Substitutions in an antibody Fv modelled against ribonuclease VapC

The target was ribonuclease VapC from the TACK group: MKISLVLDASAVAKWFVEEDESEEMRRIRDLHINGMVIIYIPSLLFVELSNALRYIGGLTPTDVINAIEALKILHLKVVSDLEVLDRAIEIAFNHSITVYDAVYVALARTTGSKLITYDKELLSKFSNIAGKASQIIKELSYTL

The starting binder was this antibody Fv: VH: EVQLVESGGGLVQPGGSLRLSCAASEFTFSDLWMSWVRQAPGKGLEWVSVISNKGGTSYADSVKGRFTISRDNSKNTLYLQMNSLRAEDTGVYYCARIVFYALNYWGQGTLVTVSS VL: DIQMTQSPSSLSASVGDRVTITCQASQDIGLYANWYQQKPGKAPKLLIFDAKILLTGVPSRFSASGSGTDFTFTISSLQPEDIATYYCHQFRNKTMTFGQGTRLEIK

Residues are numbered sequentially along each chain, not by an antibody scheme. The target site included a charged helical face bearing E23, R26, R27, R29 and D30, a second helical stretch from T62 to L74, and loops around E18 and G58. Computation rather than experiment underlies every structure and every effect on binding described here. Each trial altered the best design so far, called the template.

Trial 1 made the substitution light-chain F49L, at a framework residue that rested against target N66 and A70. The predicted result was a large setback. No reliable pose emerged to explain it, though leucine may have been a poor replacement for the broad aromatic surface.

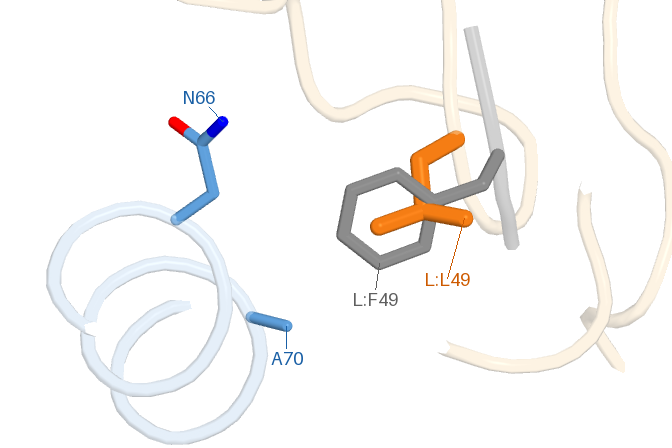
Light-chain F49L is shown beside target N66 and A70, with the old side chain gray, the new one orange and target residues blue. Dashes in these pictures mark polar contacts in a single prediction; the text goes by what most predictions agree on, which may be fewer bonds.

Trial 2 introduced heavy-chain L32F, where leucine lay against target G58. Predicted affinity fell sharply. The complex could not be modelled with confidence; possibly the ring was too bulky so close to the target backbone.

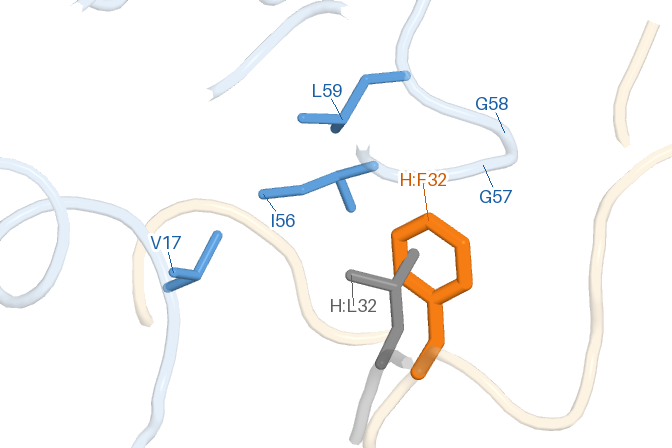
Heavy-chain L32F is shown with target V17 and I56 through L59.

Trial 3 combined light-chain D50N, L54P, T56F and F91H. The aspartate had formed a salt bridge with target R29, the leucine had grazed target N66, the threonine had hydrogen-bonded to it, and the phenylalanine backbone had bonded to target R26. Modelled binding deteriorated greatly. The placement was uncertain, and although polar contacts were probably sacrificed, no single substitution could be blamed.

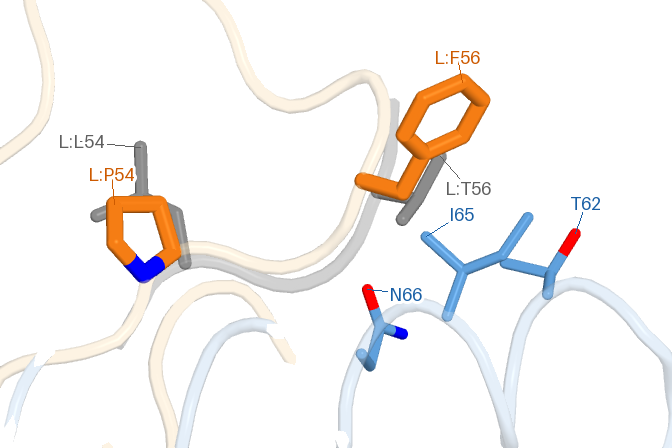
Light-chain T56F and L54P are shown near target T62, I65 and N66.

Trial 4 joined heavy-chain V99P and Y101E with light-chain Y32T and L55G. The valine had touched target L59, and the leucine had brushed target N66. Heavy-chain Y101 had contacted target K14, W15, E18, S22 and R26, and light-chain Y32 had contacted target R26, R29 and D30. The variant was computed to be far worse than the template. Without a trustworthy pose, the cause stayed unresolved.

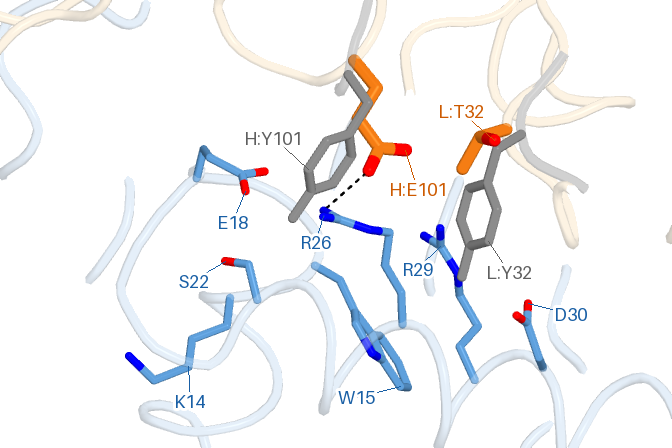
Heavy-chain Y101E and light-chain Y32T are shown among target W15, E18, R26, R29 and D30.

Trial 5 paired light-chain Y32G and D50L, replacing the tyrosine hydrogen-bonded to target R26 and D30 and the aspartate paired with target R29. Incorporating both was predicted to leave affinity about the same. Glycine made no stable contact, while leucine reached target A70. New nonpolar packing may have offset the lost interactions. The starting design remained the template.

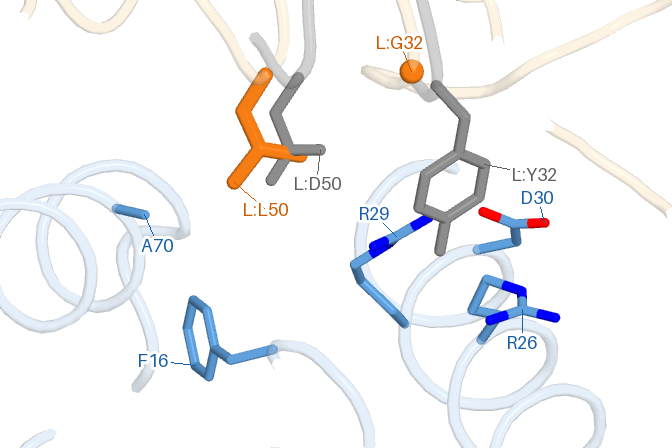
Light-chain Y32G and D50L are shown with target R26, R29, D30 and A70.

Trial 6 made light-chain D50W and F91M, at the salt bridge to target R29 and the backbone hydrogen bond to target R26. The predicted outcome was a loss of affinity. Tryptophan spread across target W15, F16, R29, A70 and L74, but methionine held no contact, and light-chain Y32 lost its bond to the target R26 backbone. The added packing apparently did not repay the lost polar interactions.

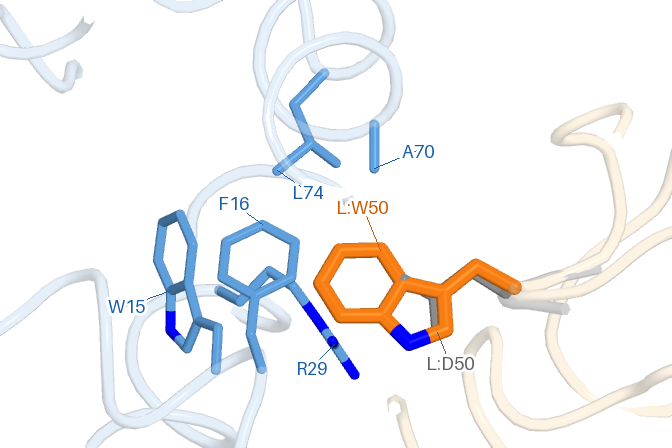
Light-chain D50W is shown among target W15, F16, R29, A70 and L74.

Trial 7 tested light-chain I53T, where isoleucine lay on target A70 and I73. The prediction was an improvement, and this became the template. Threonine kept both contacts and added target E69, while several heavy-chain contacts rearranged. A smaller, polar side chain may have better suited a spot beside a glutamate.

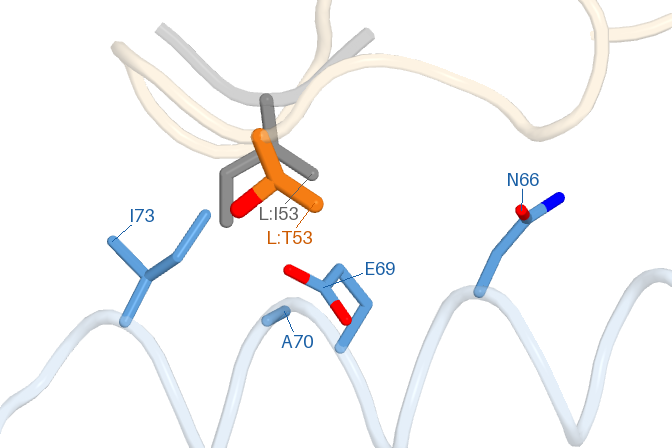
Light-chain I53T is shown against target N66, E69, A70 and I73.

Trial 8 combined light-chain L31I with the reversal T53I. The leucine had touched target R29 and I33, and the threonine target E69, A70 and I73. With these substitutions, expected affinity fell. The two positions lost touch with target R29 and E69, respectively. That fitted a preference for threonine, although the two effects were not separated.

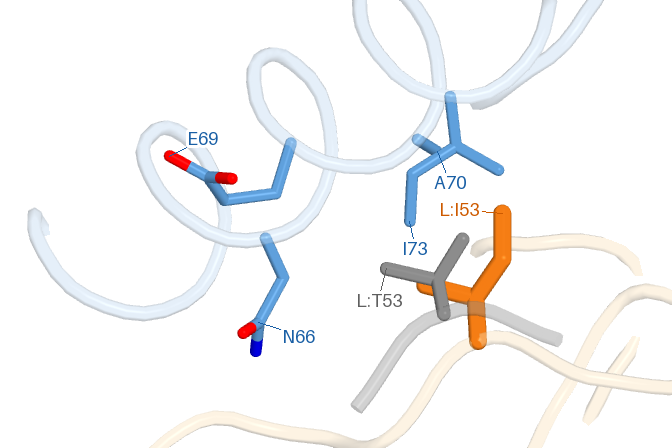
Light-chain T53I is shown against target N66, E69, A70 and I73.

Trial 9 made heavy-chain Y101H, where tyrosine now hydrogen-bonded to target E18 and R26. Modelled binding improved over the template, and histidine was carried forward. It bonded to both partners as the pose shifted. Heavy-chain K54 regained a salt bridge with target D20, and heavy-chain D31 and F100 regained bonds to the backbone of target G57 and F16. The smaller ring may have let the surrounding loops settle.

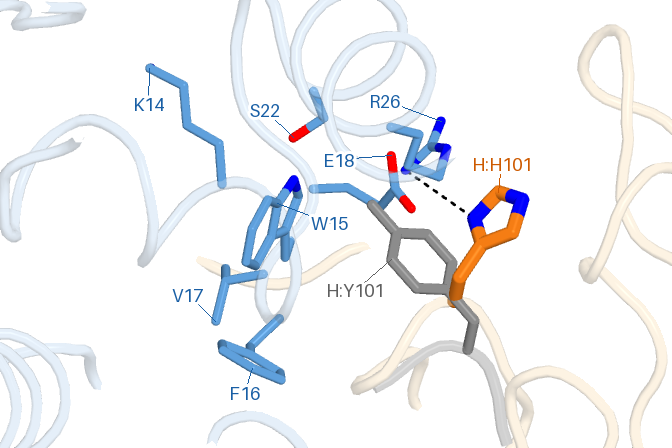
Heavy-chain Y101H is shown near target W15, F16, E18 and R26.

Trial 10 paired light-chain Y32N and L54F. The tyrosine had bonded to target R26 and D30, while the leucine scarcely reached target N66. Against the template, the pair was predicted to be worse. Asparagine bonded to target R29 instead, and phenylalanine stayed peripheral. Leaving target R26 may have cost something, though trial 5 suggested that such a loss could be absorbed.

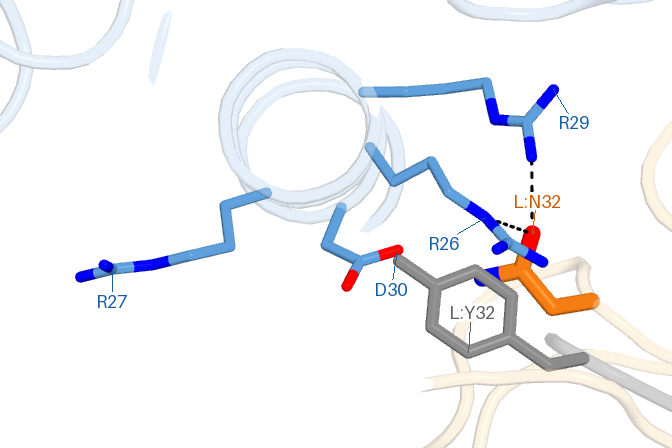
Light-chain Y32N is shown with target R26, R27, R29 and D30.

Trial 11 introduced heavy-chain N104Y, where asparagine hydrogen-bonded to target D63. Incorporating it was predicted to reduce affinity greatly. Tyrosine only skimmed target D63 and N66, and the pose moved, breaking the salt bridge to target D20 and the backbone bond to target F16. Its bulk probably displaced the heavy-chain loops.

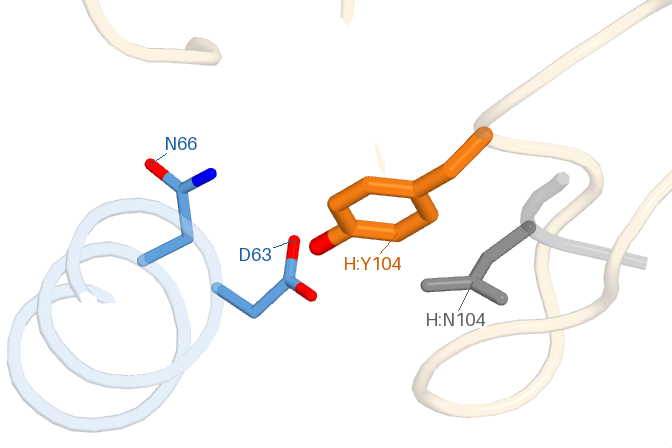
Heavy-chain N104Y is shown beside target D63 and N66.

Trial 12 tested light-chain L55I, where leucine sat against target N66. The computed outcome was a loss of affinity. Isoleucine hardly reached that residue, suggesting that branching nearer the backbone gave a poorer fit despite identical size.

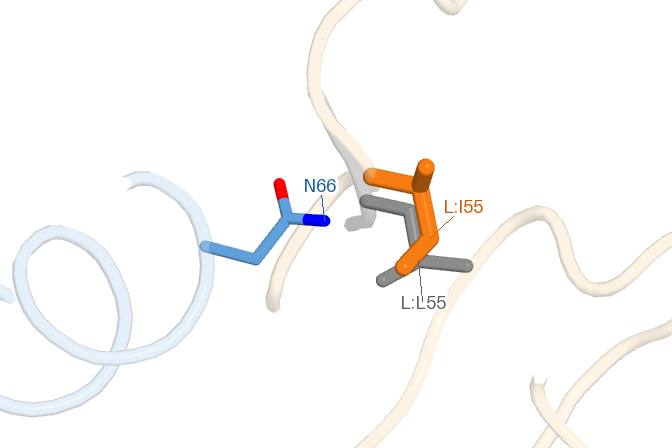
Light-chain L55I is shown beside target N66.

Trial 13 made light-chain Y32E alone, replacing the tyrosine that contacted target R26 and D30. The predicted result was an improvement, and glutamate entered the template. It kept the packing against target R26 and formed a salt bridge with it, while light-chain L31, F49 and K52 gained contacts. These gains presumably outweighed repulsion from nearby target D30.

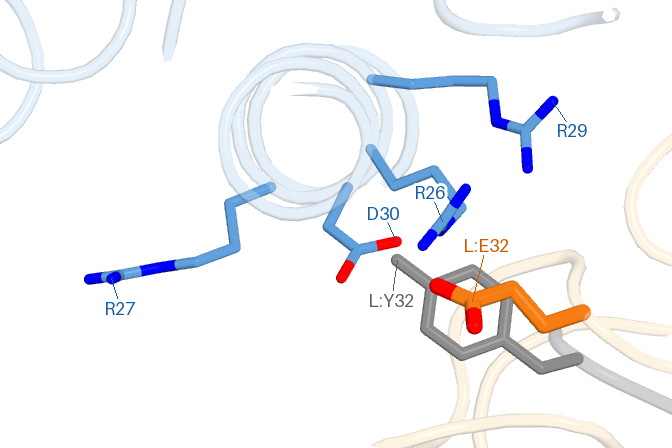
Light-chain Y32E is shown with target R26, R27, R29 and D30.

Trial 14 introduced heavy-chain H101E, where histidine bonded to target E18 and R26. Modelled affinity fell steeply. Glutamate formed a salt bridge with target R26 but also sat close to target E18. Repulsion probably dominated because it replaced a favorable bond: histidine can donate and accept hydrogen bonds, whereas charged glutamate only accepts them.

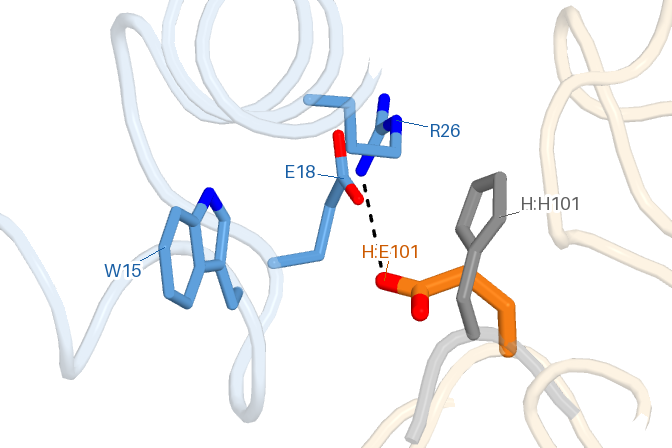
Heavy-chain H101E is shown with target W15, E18 and R26.

Trial 15 combined heavy-chain V99L, at a contact with target L59, and light-chain N93G, at a glancing contact with target E23. Predicted binding improved, and both were kept. Leucine spanned target L59 and D63, glycine remained marginal, and heavy-chain N104 lost its bond to target D63. Leucine's longer reach was a plausible cause, but neither substitution was tested alone.

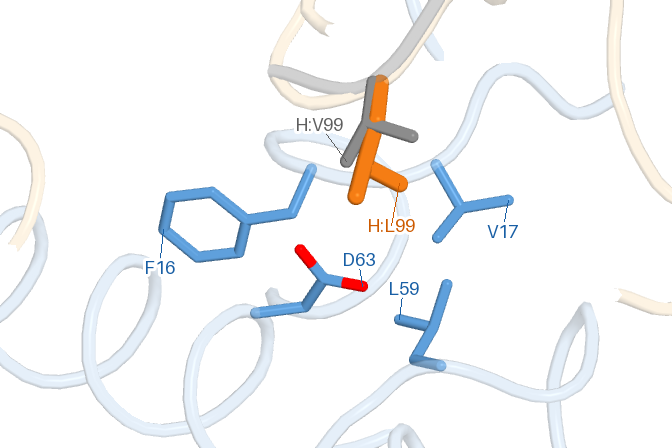
Heavy-chain V99L is shown among target F16, V17, L59 and D63.

Trial 16 joined heavy-chain S58Y, F100L and N104S with light-chain L31I. The serine had made no lasting contact, and the phenylalanine had lain against target F16, D63, N66 and A67. The asparagine had grazed target D63, and the leucine had touched target R29 and I33. The set was computed to be better than the template and was adopted. Heavy-chain L100 gave up target D63 but kept its other contacts, including the backbone bond to target F16. Heavy-chain Y58 and S104 made no stable contact, and light-chain I31 kept both neighbors. These contacts did not explain the gain.

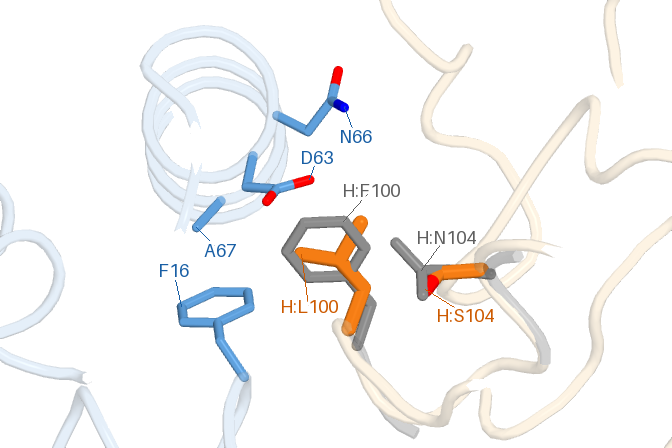
Heavy-chain F100L and N104S are shown with target F16, D63, N66 and A67.

The best design carried heavy-chain S58Y, V99L, F100L, Y101H and N104S with light-chain L31I, Y32E, I53T and N93G. Its interface was modelled confidently, and it was predicted to bind far better than the start: VH: EVQLVESGGGLVQPGGSLRLSCAASEFTFSDLWMSWVRQAPGKGLEWVSVISNKGGTYYADSVKGRFTISRDNSKNTLYLQMNSLRAEDTGVYYCARILLHALSYWGQGTLVTVSS VL: DIQMTQSPSSLSASVGDRVTITCQASQDIGIEANWYQQKPGKAPKLLIFDAKTLLTGVPSRFSASGSGTDFTFTISSLQPEDIATYYCHQFRGKTMTFGQGTRLEIK

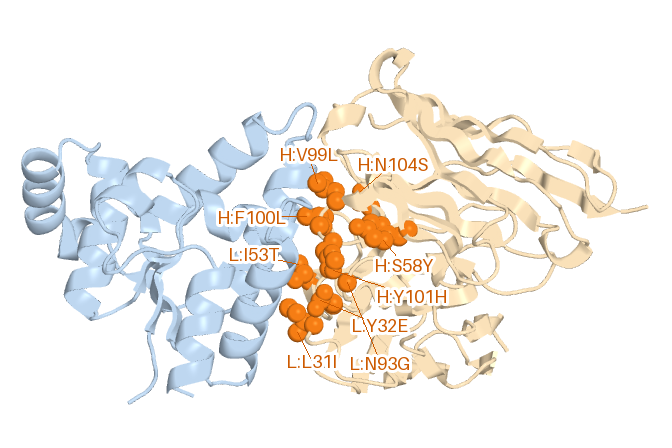
The whole complex is shown with the target pale blue, the binder pale orange and the substituted side chains as orange spheres.

On the heavy chain, the predictions favored histidine at 101 between target E18 and R26. They also favored designs with leucines at 99 and 100 against target L59, F16 and A67 and a small residue at 104, although these arrived in combinations. Heavy-chain T28 and D31 held the target backbone around G57, while heavy-chain K54 and R97 paired with target D20 and D63.

On the light chain, they favored glutamate at 32 facing target R26 and R27, threonine at 53 beside target E69, and phenylalanine at 49 with leucine at 55 over target N66. Light-chain D50 and T56 retained polar contacts with target R29 and N66. The predictions argued against aromatic bulk at heavy-chain 32 or 104, negative charge at heavy-chain 101, and even the conservative replacements tried at light-chain 49 and 55.